The target is a Spi protease inhibitor domain-containing protein from Prevotella sp. 885.

Target sequence: MVVSLFFRKFAAKIRLMQVSKKILNFVSENLGSAYSVSPIGEMDGDSCFSAYIKNEKTGFPVALVLDSNGKITDFEGFLALDVIASFKKN

Starting antibody Fv, numbered sequentially along each chain: VH: QVQLQQSGPELVRPGVSVKISCKGSGYDFTDLYIHWVKQSHAESLEWIGVIVTVLDFINYNQKFKDKATMTVDISSSTAYLELARLTSEDSAIYYCARGNYYINGLDYWGQGTLVTVSS VL: DIVMTQTPKFLLVSAGDKVTITCKASQSVSNYLTWYQQKPGQSPKLLIYYASNRYAGVPDRFTGSGYGTDFTFTISTVQAEDLAVYFCQQLFASPATFGGGTKVEIK

Co-folded model of the target and the binder:
Amino acid sequence: MVVSLFFRKFAAKIRLMQVSKKILNFVSENLGSAYSVSPIGEMDGDSCFSAYIKNEKTGFPVALVLDSNGKITDFEGFLALDVIASFKKN
Amino acid sequence: QVQLQQSGPELVRPGVSVKISCKGSGYDFTDLYIHWVKQSHAESLEWIGVIVTVLDFINYNQKFKDKATMTVDISSSTAYLELARLTSEDSAIYYCARGNYYINGLDYWGQGTLVTVSS
Amino acid sequence: DIVMTQTPKFLLVSAGDKVTITCKASQSVSNYLTWYQQKPGQSPKLLIYYASNRYAGVPDRFTGSGYGTDFTFTISTVQAEDLAVYFCQQLFASPATFGGGTKVEIK
């Protein structure tokens, strides 16, 4: 999947976000129980989350996007870093 | 203007360590990534690693995991690369470079630091 | 590691010639492919990011294309000031490997 971040709209509305059961189930089933999940904001209106292992600085996080249809898209590697970092700038 | 100013050339004996600095200015140092790159000769660039302070994230090329240590001092906007137990194979120009998440690329580079390991 | 195979290693051309350089990745890097120019005695300079986008201030004679494993960099009408070593880099997976470089000389 090709992701161009130049044209994406990012909003860091973390205080109002909840981690949906769909995201928690996805992480448990596909990444494992060692992963923690935090909301990071919205990308083009879709809810975004970071999945990571606590106290591990060298492991890449996974970025997760939940669209309005309930579809979850995951991003790994440098792409995950780029997505997550985009929310820090707003 | 965005600038990455590196420390000056190092001439050292085998077995010692060196610590190279890279001071950023003209942008918010915490918003972007700092990469380190080794250039052994004109046609050889090797990626050493990346540090992303805002995400508390660091990743090394496994080739350099026992050679290189990357750190950042946010208060001085300075990144550091420490190279341990130097041999002649470590003689190279070392660059810091700014990673940009918008463009997925290294858009500003330091001037390079020449490290020469004499026998 | 993703191996970036860059060809040719060396080009000797005349001003006004078209230069074509290719990079082939050992596995897909999507469009996460960057091209750099390094003039003698200088640091590398970003020319093309996301395979095909020119960085700010880069003249339009420099173009890039490709997706997945096969990437092409072109200088449409090379000029004397384009004497440099050109590198590709993938920033898709760690380690973020470079191609072996292409030295372009102008006769």

All structures and binding effects described here are computational predictions, not measurements.

Design 1, VH Y101→P / VL S30→N, underperforms the starting design in silico. VH Y101, in CDR-H3, lies against target helix residues D82, A85, S86 and K89, while VL S30, in CDR-L1, only grazes target M1 and V2. The variant cannot be placed reliably, so its new contacts are unknown. Losing the broad tyrosine surface may matter here, but either edit could be responsible. The starting Fv remains the working design.

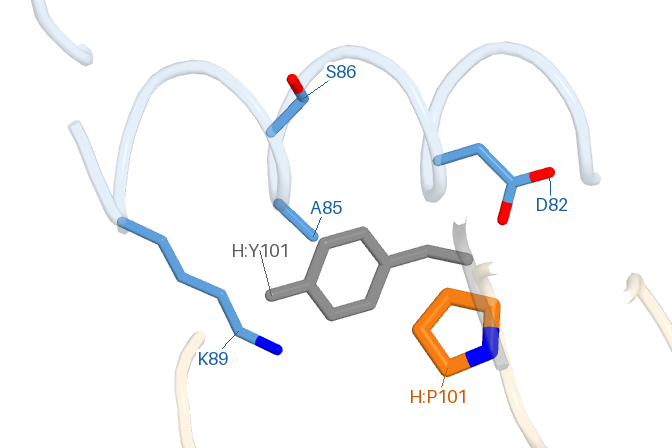
VH Y101→P beside target D82, A85, S86 and K89, with the old side chain gray, the new one orange and target residues blue. These views use one predicted model apiece and draw its polar contacts as dashes; the description keeps to bonds found in a majority of the models.

Design 2, VH D56→N / VH F57→Y / VH Y101→L, is predicted to destabilize the complex severely. In CDR-H2, VH D56 forms a salt bridge with target K57, and VH F57 rests on target F60 and L81. The edits remove that charge, add a hydroxyl near hydrophobic side chains and take away the ring at VH 101. No dependable binding geometry emerges to show which matters most.

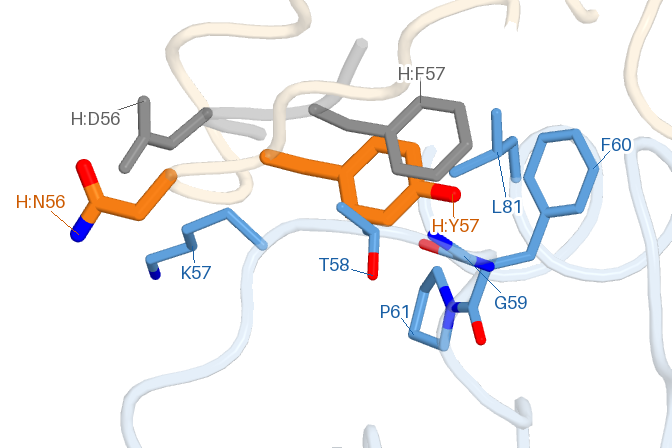
VH F57→Y / VH D56→N with target K57, F60, L81 and nearby residues.

Design 3 combines VH Y33→F / VH L55→Y / VH F57→Y and underperforms by a wide margin in silico. VH Y33, in CDR-H1, hydrogen-bonds to target D82 and the backbone of target L81 and D82, and phenylalanine lacks its hydroxyl. VH L55 fits against target L81, I84, A85 and K88, where tyrosine may be too bulky. The variant's placement is uncertain, so both explanations are inferences.

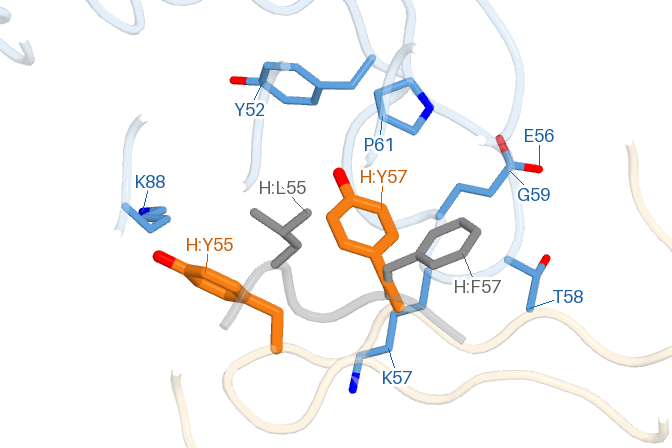
VH L55→Y / VH F57→Y laid onto the earlier design's pose, near target Y52, E56, K57 and K88.

With VH N59→V / VL L91→Y, design 4 is predicted to destabilize the complex greatly. VH N59 sits against target loop residue F60, and VL L91, in CDR-L3, brushes target F78. Valine swaps a polar amide for a branched hydrocarbon, and tyrosine needs more room than leucine. Either could disturb the fit around these target rings, but the new contacts cannot be assigned.

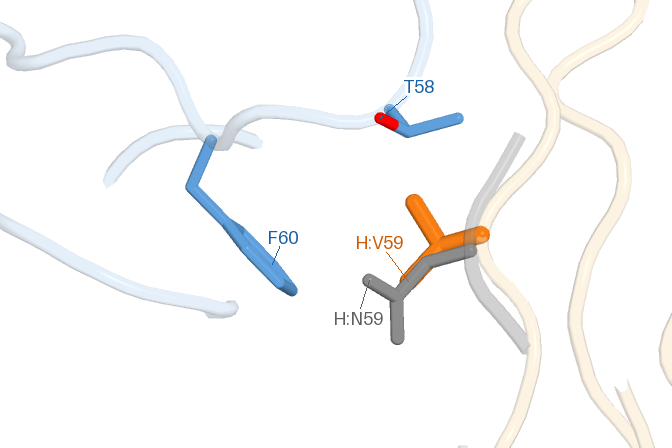
VH N59→V laid onto the earlier design's pose, beside target T58 and F60.

Design 5, VH Y102→D / VH N104→H / VL Y32→Q, outperforms the working design in silico. VH H104 keeps the asparagine's hydrogen bond to target D82 and adds ring contacts with target F78 and L79, which plausibly suits a surface where an acid borders hydrophobic residues. VH D102 gives up the tyrosine's contacts with target F6 and K89, while VL Q32 still meets target L79. Elsewhere, VH H35 reaches target F78, and VH Y33 loses its backbone hydrogen bonds and its contact with target L81. The edits share the credit, and all are carried forward.

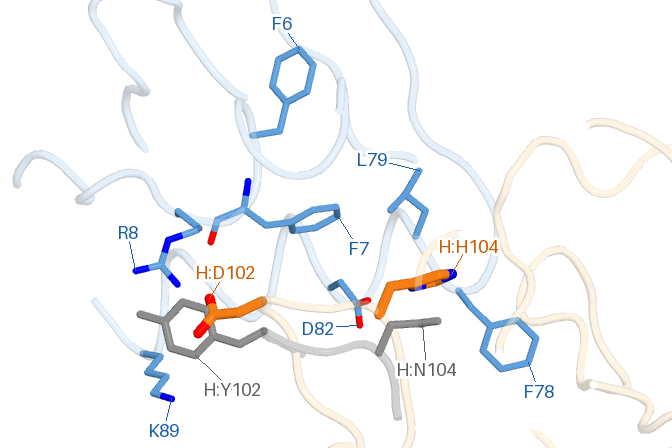
VH Y102→D / VH N104→H with target F6, F78, L79, D82 and K89.

Design 6, VH L55→I / VH N59→D / VH D102→E, performs about level with the working design in silico. VH I55 retains target L81 and I84 but loses A85 and K88. VH D59 stays against target F60 without the hydrogen bond that the asparagine now makes to the target T58 backbone. Neither acid at VH 102 has a steady partner. Preserving the main hydrophobic contacts may explain the tolerance. The edits are not kept.

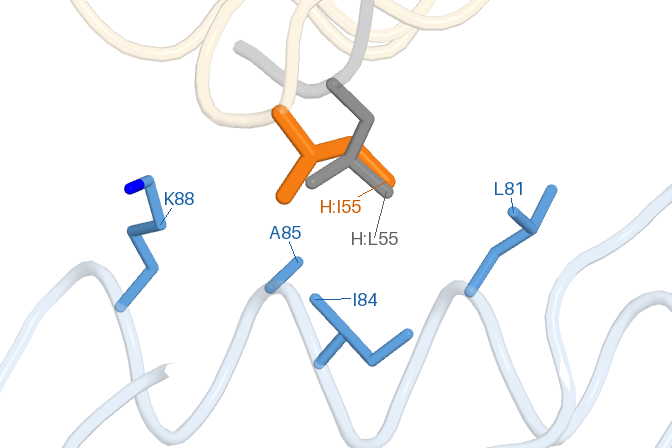
VH L55→I beside target L81, I84, A85 and K88.

Design 7 makes VH D56→N / VH Y101→N and leaves predicted stability essentially unchanged. VH D56 no longer holds a steady target contact in the working design, so its charge is probably dispensable here. VH N101 still lies against target D82 and replaces the tyrosine's packing against target S86 and K89 with hydrogen bonds, apparently an even trade. The working design stays the same.

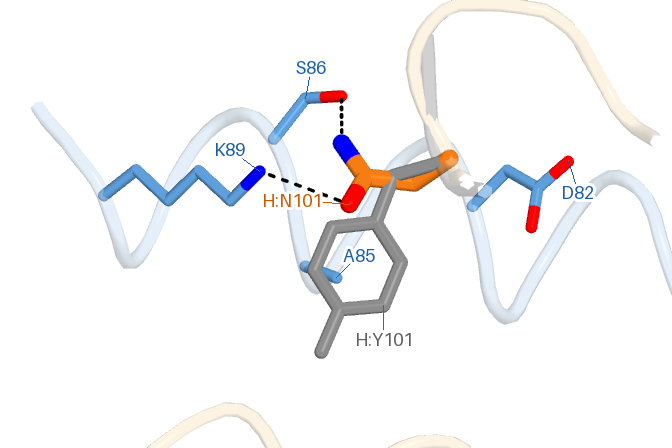
VH Y101→N beside target D82, A85, S86 and K89.

Design 8, VH D56→E / VL Q32→H / VL Y50→L, is predicted to destabilize the complex. VL H32 only skims target L79, where glutamine sat closely, and VL L50, in CDR-L2, loses the tyrosine's faint contact with it. VH H104 also leaves target L79, so poorer coverage of this leucine is a plausible cause. VH 56 remains unengaged, and VH Y33 replaces VH L55 against target L81.

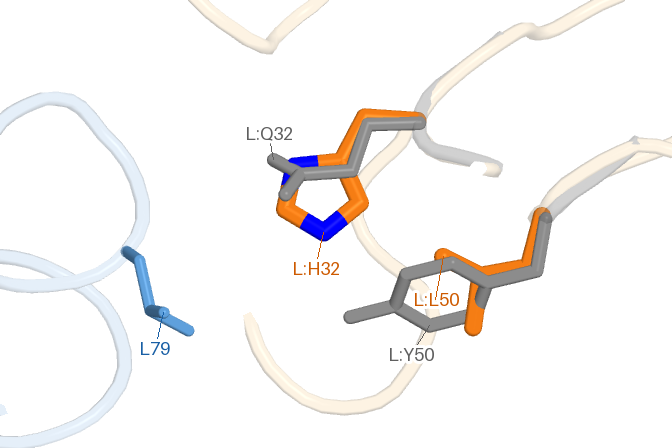
VL Q32→H / VL Y50→L near target L79, with the old binder laid onto the new pose.

Design 9, VH Y101→P / VL A93→S, is predicted to stabilize the complex, and it becomes the working design. VH P101 contacts target D82 and A85, whereas tyrosine covered D82, S86 and K89. VL 93 grazes target F78 before and after. The contacts alone do not explain the gain, though proline may stiffen CDR-H3 in a useful shape. The same proline appears in design 1, so its accompanying edits and background seem to matter.

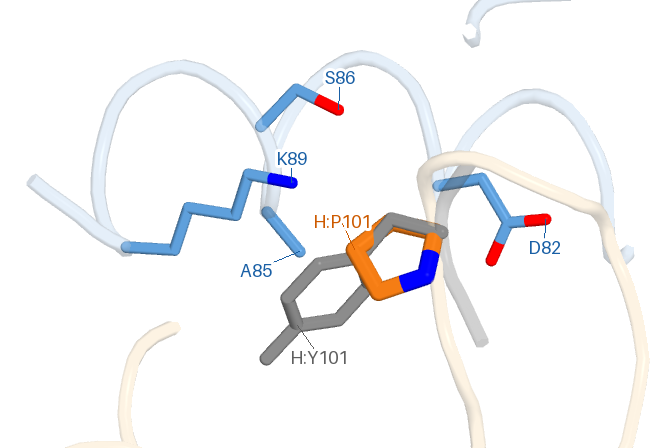
VH Y101→P with target D82, A85, S86 and K89.

Design 10 pairs VH L32→Y / VH V54→L and outperforms the working design in silico. The longer VH L54 keeps valine's contact with target K88 and extends to A85, plausibly covering more of the helix's nonpolar surface. VH 32 has no steady target contact in either form, though it could shape CDR-H1. In that loop, VH D31 now meets target K89 and VH Y33 regains its hydrogen bonds to the target backbone. VH H35 leaves target F78. Both edits are kept.

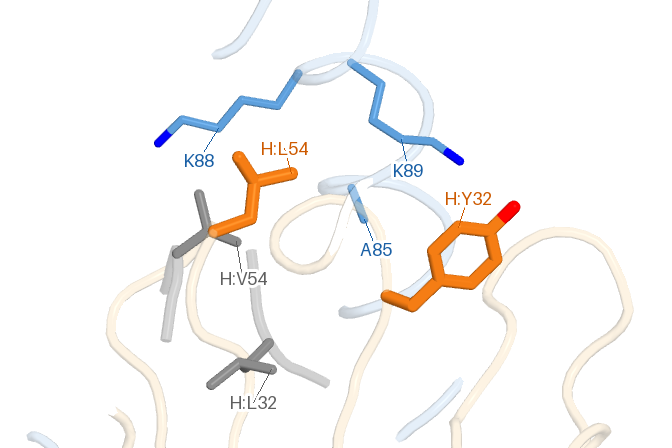
VH V54→L / VH L32→Y with target A85, K88 and K89.

Design 11, VH Y33→S / VH T53→P / VL F92→Y, roughly matches the working design in silico. Serine gives up all of the tyrosine's interactions with target L81, D82 and A85, while VH D102 gains a hydrogen bond to target S86 that may partly compensate. VH 53 stays unengaged, and VL 92 still brushes target G77 and F78. Even a well-connected residue can thus be replaceable. These edits are not adopted.

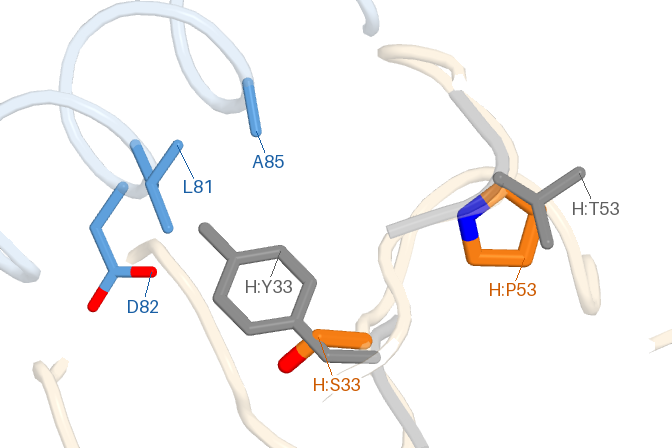
VH Y33→S / VH T53→P with target L81, D82 and A85.

Design 12, VH P101→K / VL Q32→Y, underperforms in silico. VH K101 keeps target D82 and A85 and adds S86, while VL 32 stays against target L79. However, VH Y33 loses target A85, and the salt bridge that VH D102 makes to target K89 in the working design passes to VH D31. A flexible, positive lysine may unsettle CDR-H3 near that target lysine, although the VL edit could also contribute.

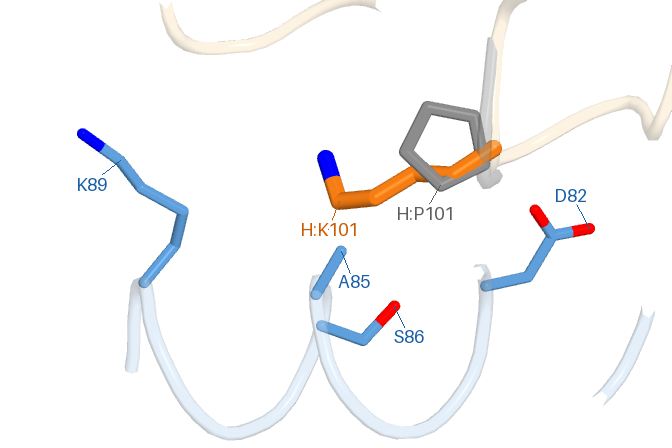
VH P101→K beside target D82, A85, S86 and K89.

Design 13 edits CDR-L3 with VL L91→F / VL S93→V and is predicted to destabilize the complex. VL F91 presses against target F78, which leucine only grazed, while VL 93 remains in marginal contact with it. The contacts do not explain the loss, but they show that closer packing need not improve a design.

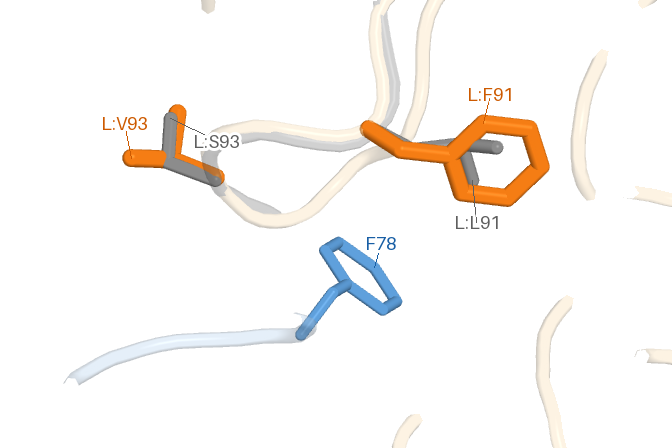
VL L91→F / VL S93→V beside target F78.

Design 14, VH D31→W / VH I58→P, underperforms heavily in silico. VH D31 lies against target K89, and tryptophan replaces its complementary charge with a large neutral ring. VH I58 lightly touches target K57 and T58, where proline would remove a backbone NH and might distort CDR-H2. Without a reliable placement of the variant, both remain conjectures.

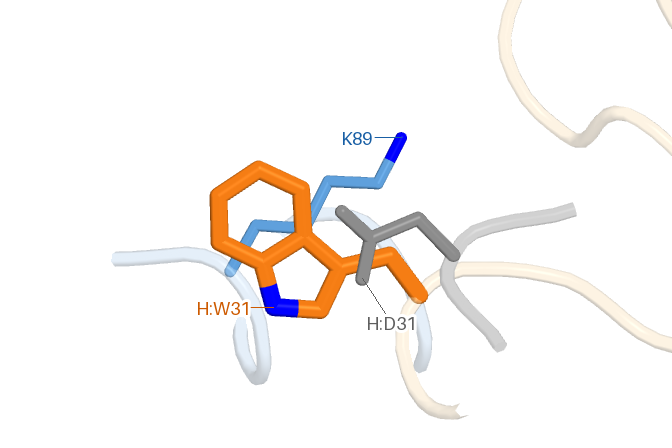
VH D31→W beside target K89.

Design 15, VH D102→N / VL Y50→I / VL F92→V / VL A96→L, is predicted to destabilize the complex sharply. Asparagine cannot preserve the salt bridge from VH D102 to target K89. VL A96 sits against target F78, where leucine may not fit. VL Y50 skims target L79 and D82, VL F92 skims target G77 and F78, and both lose their rings. The resulting geometry is too uncertain to apportion blame.

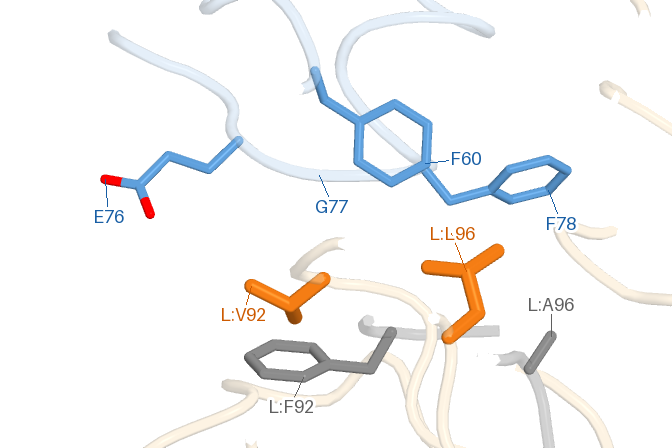
VL F92→V / VL A96→L with target F60, E76, G77 and F78.

Design 16 brings together VH D56→E / VH D102→N / VL L91→I and greatly underperforms in silico. VH N102 loses the salt bridge to target K89, and VH E56 loses a faint contact with target K57. VH P101 also leaves target D82, and VH L55 leaves target L81. Gains, including VL I91 against target F78 and a bridge from VH D31 to target K89, do not compensate. Together with designs 12 and 15, this suggests that the VH D102 bridge matters, though no design isolates it.

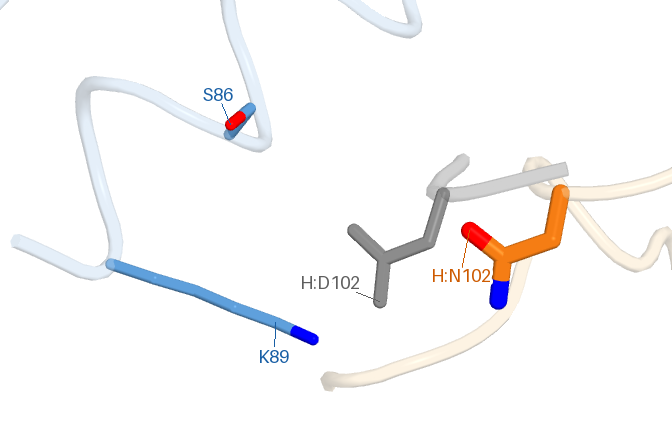
VH D102→N beside target S86 and K89.

Design 17, VH T30→G / VH Y33→S / VH G105→A / VL F92→Y, is predicted to stabilize the complex and becomes the working design. VH S33 again sheds the tyrosine's contacts, VH 30 and VH 105 have no steady ones before or after, and VL 92 remains peripheral. Elsewhere, VH L54 and VH P101 reach target K89, and the VH P101 backbone hydrogen-bonds to target S86, while VH N59 loses its bond to target T58. Compared with design 11, this design adds the VH 30 and VH 105 edits and omits VH T53→P. Any of these differences might let the loops settle better against the helix.

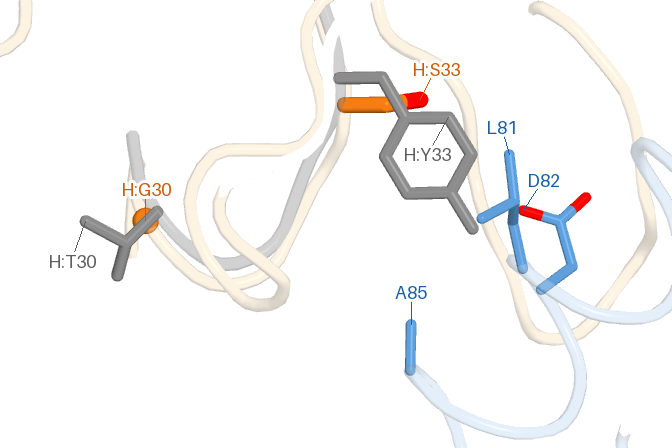
VH Y33→S / VH T30→G with target L81, D82 and A85.

Design 18, VH L55→P / VL Y50→R, underperforms severely in silico. VH P55 loses the leucine's contacts with target L81 and I84, and VL R50 loses a light touch on target L79. VH L54 also withdraws from target A85 and K89, and VH P101 from target K89. Proline may both remove a hydrophobic anchor and bend CDR-H2, though arginine may also be unsuitable near the target leucine.

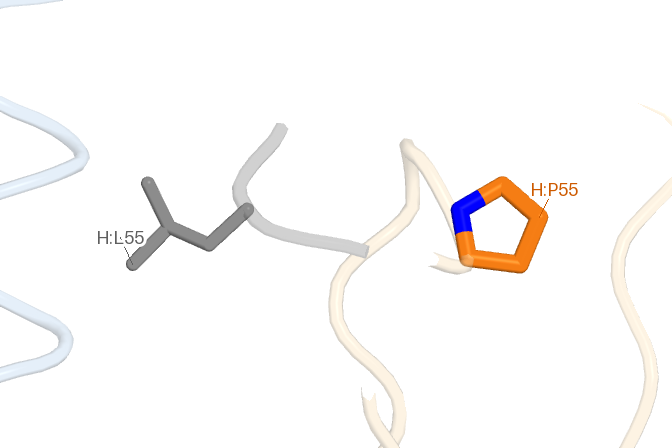
VH L55→P, with the old binder laid onto the new pose and no target residue close enough to draw.

The best overall is design 17, which far outperforms the starting Fv in silico and has a confidently predicted interface. It accumulates the edits of designs 5, 9, 10 and 17.

Final sequence: VH: QVQLQQSGPELVRPGVSVKISCKGSGYDFGDYSIHWVKQSHAESLEWIGVIVTLLDFINYNQKFKDKATMTVDISSSTAYLELARLTSEDSAIYYCARGNPDIHALDYWGQGTLVTVSS VL: DIVMTQTPKFLLVSAGDKVTITCKASQSVSNQLTWYQQKPGQSPKLLIYYASNRYAGVPDRFTGSGYGTDFTFTISTVQAEDLAVYFCQQLYSSPATFGGGTKVEIK

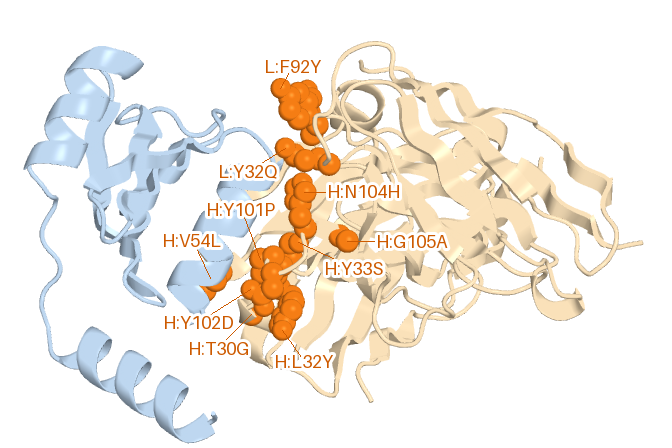
The whole final complex, with the target pale blue, the binder pale orange and side chains that differ from the start as orange spheres.

The predictions favor a binder that covers the target's hydrophobic patch and pairs with the polar helix residues beside it. In CDR-H2, that means aliphatic side chains at VH 54 and VH 55 along target L81, I84, A85 and K88, with VH F57 against target F60 and L81. Target F78 is surrounded by VH W47, VH H104 and the small VL S94 and VL A96, while VL Q32 helps cover target L79. On the polar side, the favored arrangement has histidine at VH 104 hydrogen-bonding to target D82, a compact proline at VH 101, and an acid at VH 102 engaging target S86 and K89. The tyrosine at VH 33 is dispensable in this setting.

The predictions disfavor designs with proline at VH 55 or VH 58, tyrosine at VH 55 or VH 57, lysine at VH 101, larger side chains at VL 91 or VL 96, reduced coverage of target L79, or loss of the VH 102 salt bridge. Because every design changes several residues together, each of these preferences is an inference from combinations.